The target was a bacterial toxin of the BrnT family: MLFEWDENKNRINKAKHKVDFVTAATVFDDPHSVSRVENVDYSEERWQTIGYAENTLLLLVVHTYRVDDEMVVRIISARKAVGQERKQYENGSF

The starting design was a minibinder of 92 residues: MGRNRVLNREEKKEYLKKFYYTALEMREILRYIIENSDNKEEIEQLKEIIYRFASVFHALLITGLQKVVEELERLTKEFEELAERVLEKIAQ

The predicted pose of the binder on its target:
């Protein structure tokens, strides 16, 4: 599994949310992370994944997938999870 | 390893690719049905299957378990059966 992002978005996200995308990518190492796809009506798929980054910080990560030789996760934004998102993580489902 | 078998690297990669394209096809079929049917209940049922499929796809990515592949296959069949019935109604 590979990761990619727009570096300008990474800088903006770090300034705004105090989370960089290198840290956000570690959410995908959390075996208890949960994910859902946003509105299936839209042509562009977007996913929300809730999980612990580096075992310490619960994040909500917005991303897409594409397939090359491997699955590639394209990170769009990341921020600290809030109340309801913590409950969704604890319940194991959105 | 029966019920809890972990896929090897190549198997996992092949299944992730297969189900990624399955998900794209489901969304394409759903979009066609939304444009050509007024049956809100069937449309919501198809959407619900896609949402469940997405959650289980994430589980395959994270765990690599054979039982997760089996669940994705079951959801694929569930979607195809409902979609076929809806498409037959549209064609009438």
């Amino acid at each position: 599994m590979l990761f990619e992002w727009d570096e300008n978005k990474n800088r903006i996200n770090k300034a705004k949310h105090k989370v960089d995308f290198v840290t956000a990518a570690t959410v995908f190492d959390d075996p208890h992370s949960v994910s859902r796809v946003e509105n299936v009506d839209y042509s562009e798929e977007r996913w929300q994944t809730i999980g612990y980054a580096e075992n310490t910080l619960l994040l909500l990560v917005v991303h897409t997938y594409r397939v090359d030789d491997e699955m590639v996760v394209r990170i769009i934004s990341a921020r600290k999870a809030v109340g309801q998102e913590r409950k969704q993580y604890e319940n194991g489902s959105f | 390893m029966g019920r809890n078998r972990v896929l090897n690297r190549e198997e996992k990669k092949e299944y992730l690719k297969k189900f990624y394209y399955t998900a794209l096809e489901m969304r394409e079929i759903l979009r066609y049905i939304i444009e050509n049917s007024d049956n809100k209940e069937e449309i919501e049922q198809l959407k619900e299957i896609i949402y469940r499929f997405a959650s289980v796809f994430h589980a395959l990515l994270i765990t690599g378990l054979q039982k997760v592949v089996e669940e994705l296959e079951r959801l694929t069949k569930e979607f195809e059966e409902l979609a076929e019935r809806v498409l037959e109604k549209i064609a009438q």

The site combined nonpolar and aromatic target residues, including F28, P31, V37, V40, W47, Y65 and M71, with acidic loops bearing D41, E45, D69 and E70. The binder met it with two helices. Its first helix reached both acidic loops, while its second ran from target D41 to F28. All structures and outcomes described here were computational predictions, and real binding may differ. Each variant was made from the reference, meaning the best design up to that point, which was initially the starting design.

I34K+I62F was far inferior by the score. Binder K34 formed a salt bridge with target D41, and F62, in the second helix, kept the isoleucine's contacts with target F28 and P31 while adding D30. Elsewhere, binder K13 exchanged its salt bridge to target D69 for a backbone hydrogen bond. These contacts did not readily explain so large a decline.

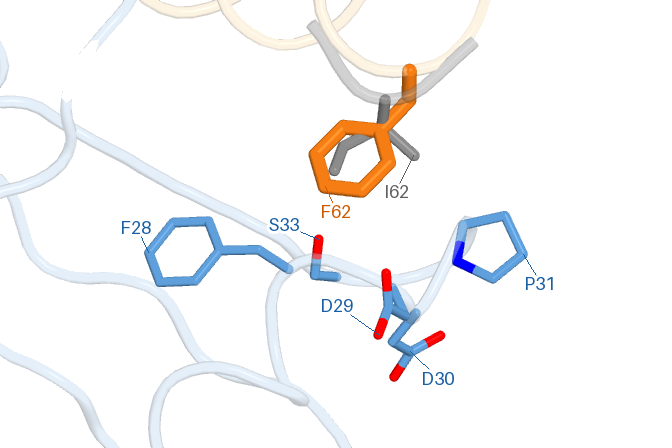
I62F is shown beside target F28, D30 and P31, with the old side chain gray, the new one orange and target residues blue. Only one of the repeated predictions is pictured each time, with dashes for its possible hydrogen bonds; only those that persist from model to model count as bonds in the text.

K17T+I62W was strongly disfavored by the calculation, and the binder could not be placed reliably. In the reference, binder K17 lay against target V67, and I62 against target F28 and P31. Tryptophan may have been too bulky for that patch, although the shorter side chain at 17 could also have contributed.

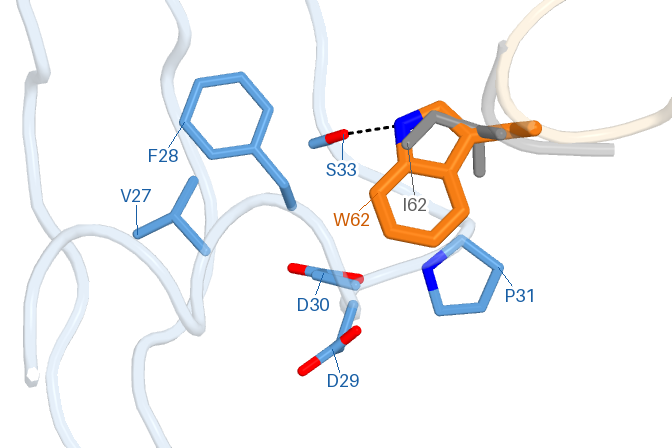
I62W is shown with target F28, P31 and their neighbors.

K18L+Y51K was expected to reduce affinity. Binder position 18 made no lasting target contact with either side chain. In the second helix, Y51 had covered target V37 and V40, whereas lysine touched only V40, suggesting that a charged, flexible chain suited these valines less well. Binder R27 also lost its hydrogen bond to the backbone of target Y42.

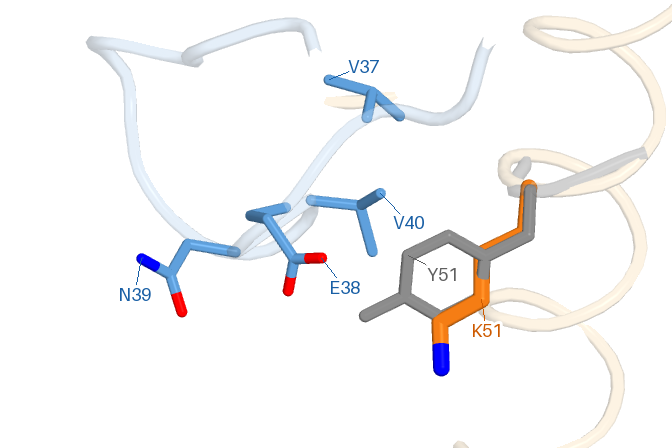
Y51K is shown beside target V37 through V40.

Y51V+S55H+H58Y was far inferior by the score and yielded no dependable model of the complex. In the reference, binder Y51 rested on target V37 and V40, while S55 and H58 hydrogen bonded to the target backbone at S35 and S33, respectively. Such bonds demand precise geometry, which larger side chains may have upset.

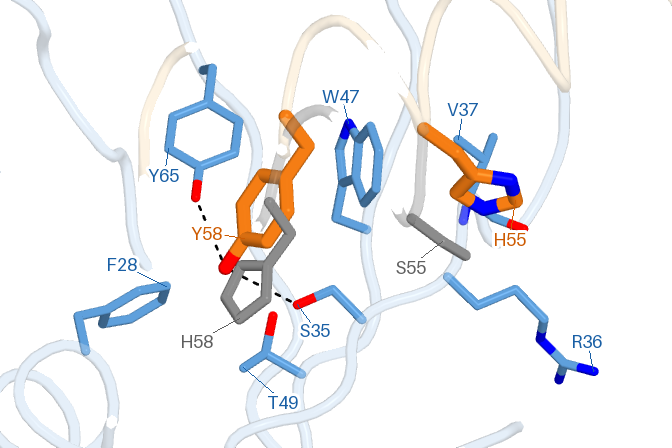
H58Y and S55H are shown with target F28, S35, W47 and Y65.

The calculation strongly disfavored I34K+I62Y. The binder's placement was uncertain, so no new contacts could be assigned. Another aromatic replacement for binder I62 suggested limited room at target F28 and P31, but none of these rings had been tried alone.

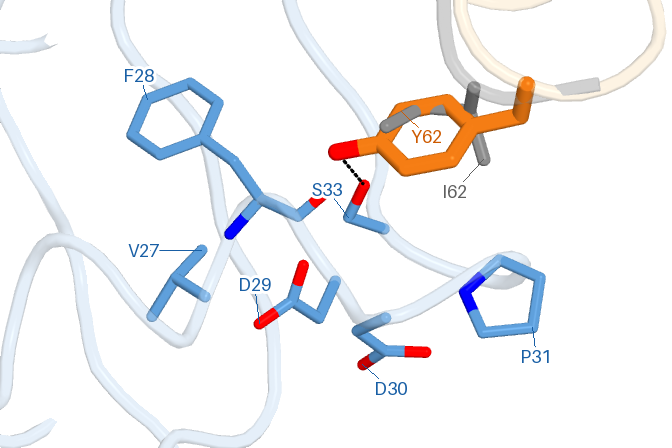
I62Y is shown near target F28, D30 and P31.

K47Q+Y51H was inferior by the score. Binder H51 traded packing against target V37 for a hydrogen bond to its backbone. Binder Q47 still touched target V40 but, being neutral, could not keep the salt bridge to D41. The losses may have outweighed the new bond.

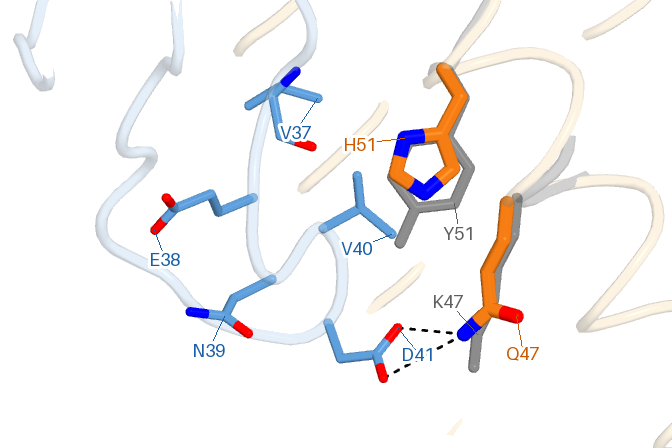
Y51H and K47Q are shown with target V37, V40 and D41.

Reduced affinity was also expected for R9H+L16M+K47V. Binder H9 and V47 gave up the salt bridges to target E70 and D41, respectively, while M16 preserved the contact with target M71. Removing positive charge opposite the acidic loops was a plausible cause.

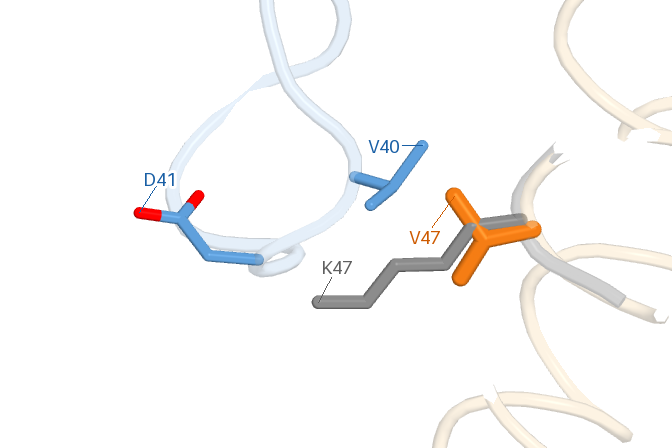
K47V is shown beside target V40 and D41.

Y20L+R27Y+I62D was heavily disfavored by the calculation, with no reliable binding arrangement. The edits removed the binder ring lying along target Y65, R66 and V67, replaced the arginine bonded to the backbone of target Y42, and put a carboxylate where isoleucine had met target F28 and P31. Any of these could have been costly.

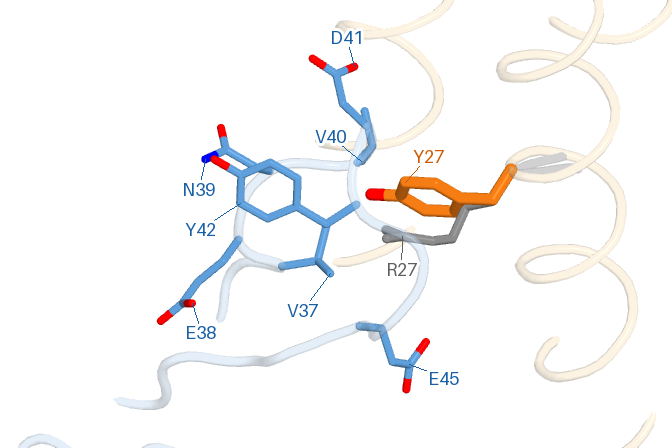
R27Y is shown near target V40, Y42 and E45, with the variant superimposed on the earlier design's pose.

K13R+Y51L proved inferior by the score. Although it kept the positive charge, binder R13 only grazed target D69 and E70, and the lysine's salt bridge to D69 was lost. Binder L51 reached target V40 but not V37. Both edits thus preserved some chemical character while giving up a specific contact.

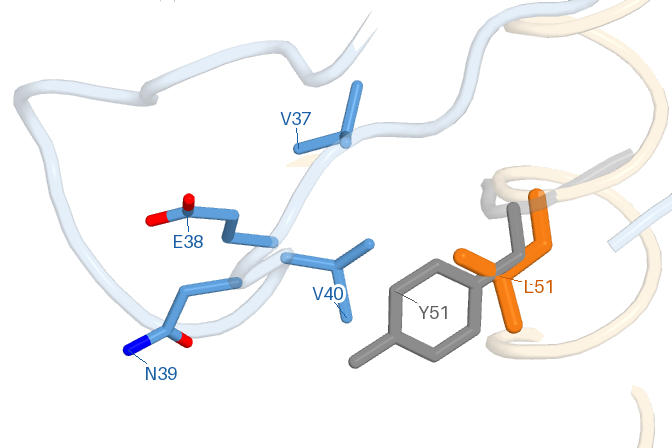
Y51L is shown with target V37 through V40.

K13R+F57Y+I62V was expected to reduce affinity. Binder R13 again failed to bridge to target D69. Binder Y57 kept target M71 but lost W47 and Y65, perhaps because its hydroxyl fitted poorly among them. V62 touched target P31 alone, while binder L61 picked up the contact with F28.

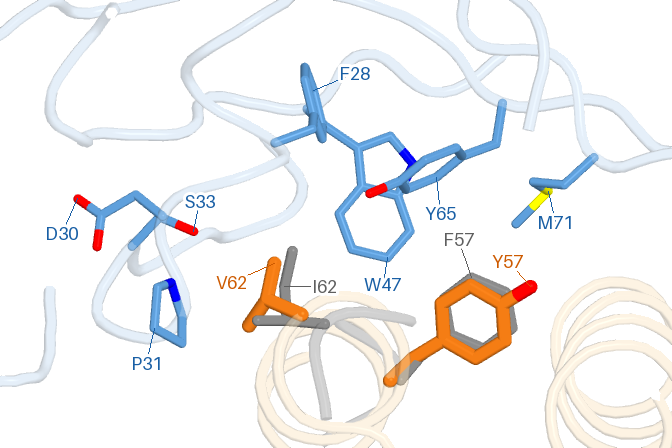
I62V and F57Y are shown with target F28, P31, W47, Y65 and M71.

A59K+I62V was superior by the score and became the reference. Here binder V62 touched both target F28 and P31, and L61 also reached F28, although F57 lost target W47. Binder K59 had no persistent partner, but its charge may have complemented the acidic target at a distance. The smaller side chain at 62 was evidently acceptable, though neither edit could be credited separately.

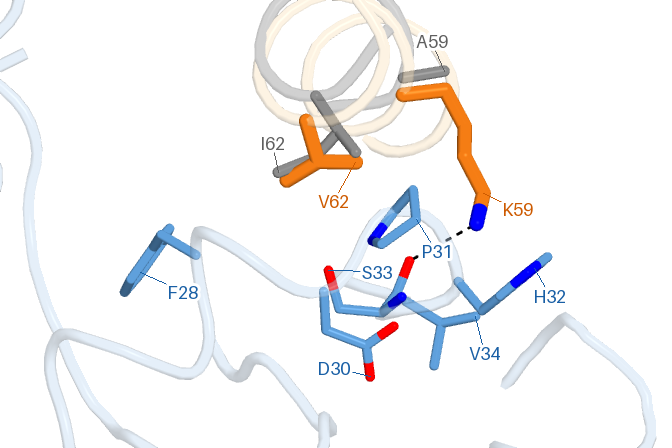
I62V and A59K are shown near target F28, D30, P31 and S33.

The calculation favored Y51Q+L61V, and both edits were carried forward. Binder Q51 kept the contact with target V40, added R36 and hydrogen bonded to the backbone of V37, a role well suited to an amide beside a strand. V61 retained target M1 and Y65 but released F28. Meanwhile, binder F57 regained target W47, S55 bonded to the backbone of target S35, and H58 lost its bond to the backbone of target S33 but gained one to Y65. The second helix may have settled more comfortably overall.

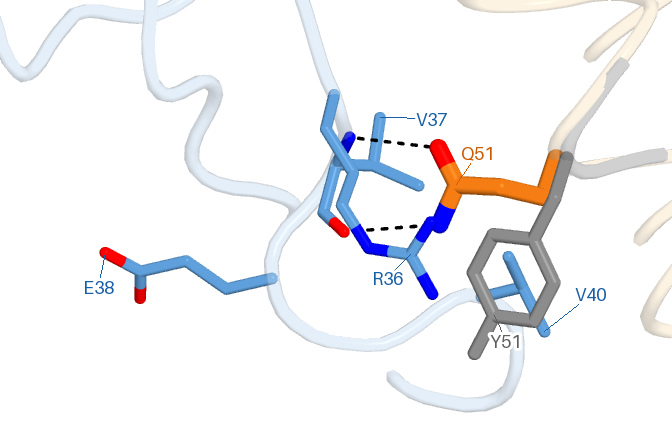
Y51Q is shown beside target R36, V37 and V40.

V61F+V62I was expected to reduce affinity sharply. Binder F61 added target F28, M71 and V73 to its contacts, but I62 lost F28, H58 lost target T49 and its bond to Y65, and T63 lost target P31. The large ring may have gained its contacts by displacing its neighbors.

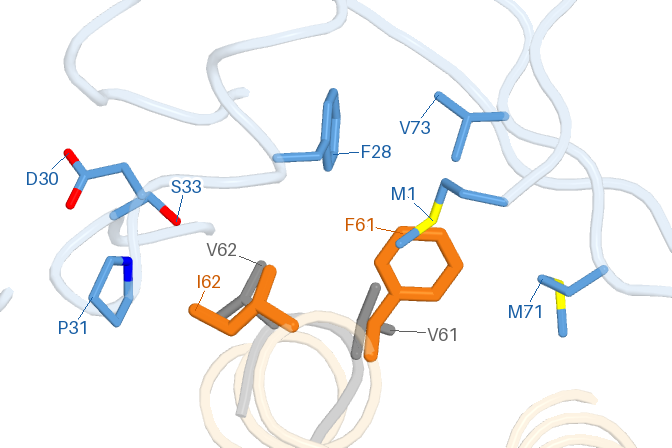
V61F and V62I are shown with target M1, F28, P31, M71 and V73.

By the score, L16M+V62Q was far inferior. Binder M16 still met target M71. Q62 hydrogen bonded to target S33 and the backbone of F28 and D30, but no longer lay against P31. Binder H58 lost packing with target F28 and T49, and K13 lost its salt bridge to target D69. The new bonds perhaps failed to repay these losses and the cost of removing water from an amide.

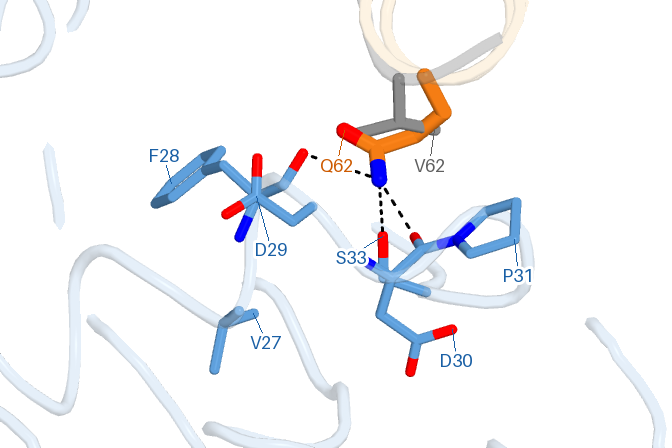
V62Q is shown with target F28, D30, P31 and S33.

Y20F+K47R was about equal by the score, and the reference was retained. Binder F20 stayed on target V67 while exchanging R66 for Y65 and M71, and R47 reproduced the lysine's packing and its salt bridge to target D41. In this setting, an aromatic ring at 20 and a positive charge at 47 appeared sufficient.

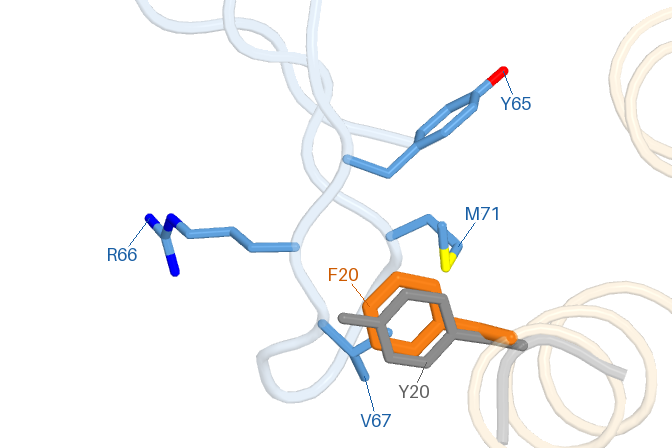
Y20F is shown beside target Y65, R66, V67 and M71.

A54V+F57M was strongly disfavored by the calculation. Binder V54 touched target V37 and W47, just as alanine had, while M57 kept W47 but lost target Y65 and M71. Crowding at 54, loss of the broad aromatic face at 57, or both could have accounted for the result.

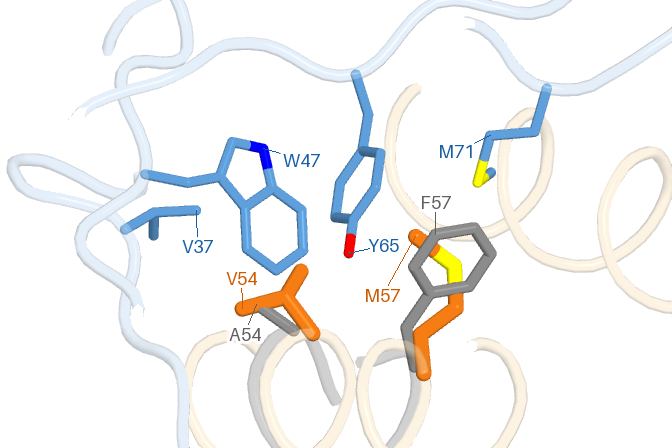
A54V and F57M are shown with target V37, W47, Y65 and M71.

For R27L+S55T, affinity was expected to fall. In the current reference, binder R27 formed a salt bridge with target E45, which leucine replaced with a nonpolar contact to V40. Binder T55 scarcely reached target S35 and lacked the serine's backbone hydrogen bond, possibly because the extra methyl group turned its hydroxyl away.

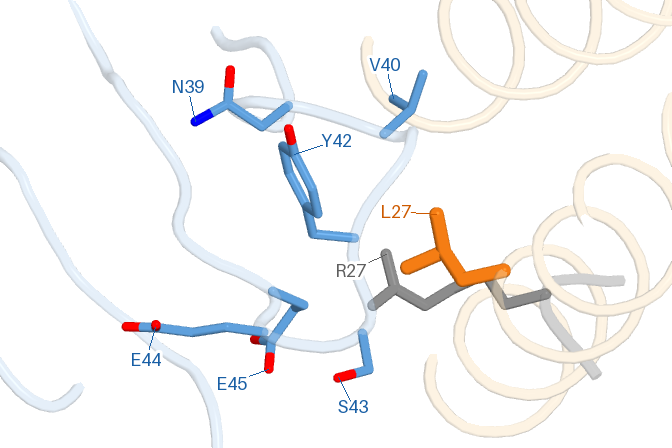
R27L is shown near target V40, Y42 and E45.

K47R+Q51W was inferior by the score. Binder R47 kept the salt bridge to target D41, whereas W51 touched only target V40, losing R36 and the bond to the V37 backbone. Because K47R had been tolerated in an earlier variant, the tryptophan was the likelier cause.

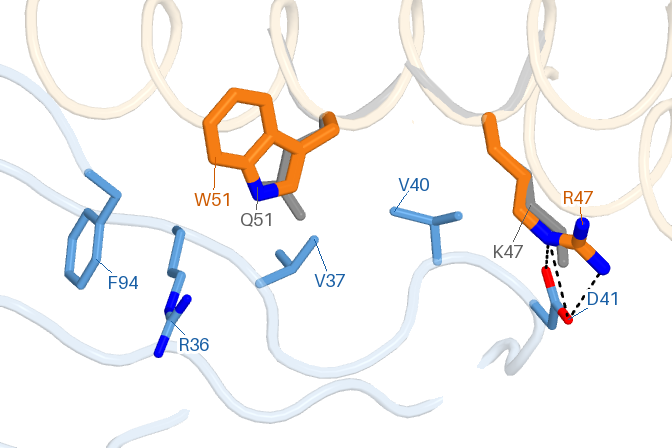
Q51W and K47R are shown with target R36, V37, V40 and D41.

M1Q+A23Y+M26Q was expected to enhance affinity and became the reference. In the first helix, binder A23 had made no stable target contact, but Y23 reached target V37, E45 and W47. Binder Y20 gained a hydrogen bond to target E45, and K17 one to the backbone of target D69, although F57 lost target M71 and H58 its bond to target Y65. Binder positions 1 and 26 remained without regular contacts, so the added ring was the most plausible source of the gain, though it was not tested alone.

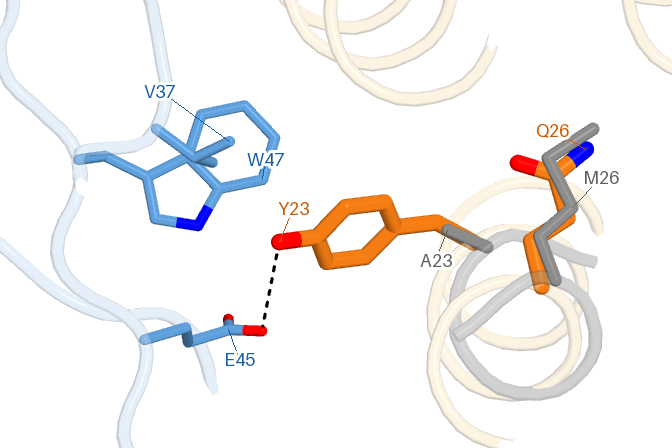
A23Y and M26Q are shown with target V37, E45 and W47.

That variant was the best design overall and far superior to the start by the score. It carried M1Q+A23Y+M26Q+Y51Q+A59K+L61V+I62V: QGRNRVLNREEKKEYLKKFYYTYLEQREILRYIIENSDNKEEIEQLKEIIQRFASVFHKLVVTGLQKVVEELERLTKEFEELAERVLEKIAQ

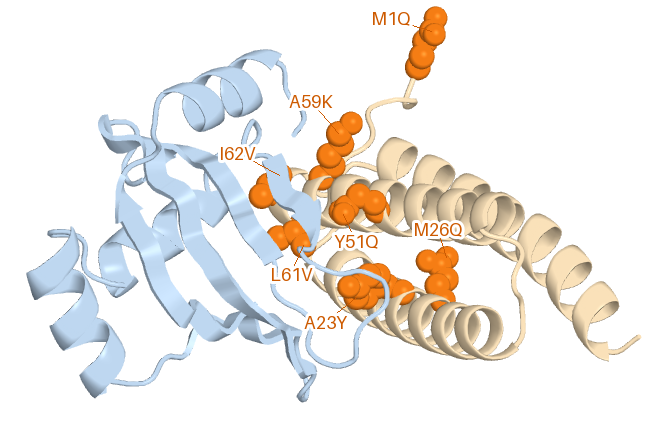
The whole final complex is shown with the target pale blue, the binder pale orange and side chains that differ from the start as orange spheres.

Taken together, the predictions favored a nonpolar center with carefully sized side chains. Aromatic rings at binder positions 20, 23 and 57 covered target V37, W47, Y65 and V67, alongside a small alanine at 54. Compact valines at binder 61 and 62 suited target M1, F28 and P31. Binder Q51, S55 and H58 supplied hydrogen bonds to the target backbone at V37, S35 and S33. Around this center, the favored designs kept positive residues at binder 9, 13, 27 and 47 facing the acidic loops, with either lysine or arginine serving at 47.

The predictions disfavored variants with an aromatic, acidic or amide side chain at binder 62, a ring at 61, more bulk at 54, 55 or 58, a replacement for F57, or lost salt bridges to the loops. At binder 51, they disfavored side chains that reached only target V40. Because edits always came in combination, these preferences were inferences, but they suggested that a new contact was most useful when it left the surrounding packing and polar pairings largely intact.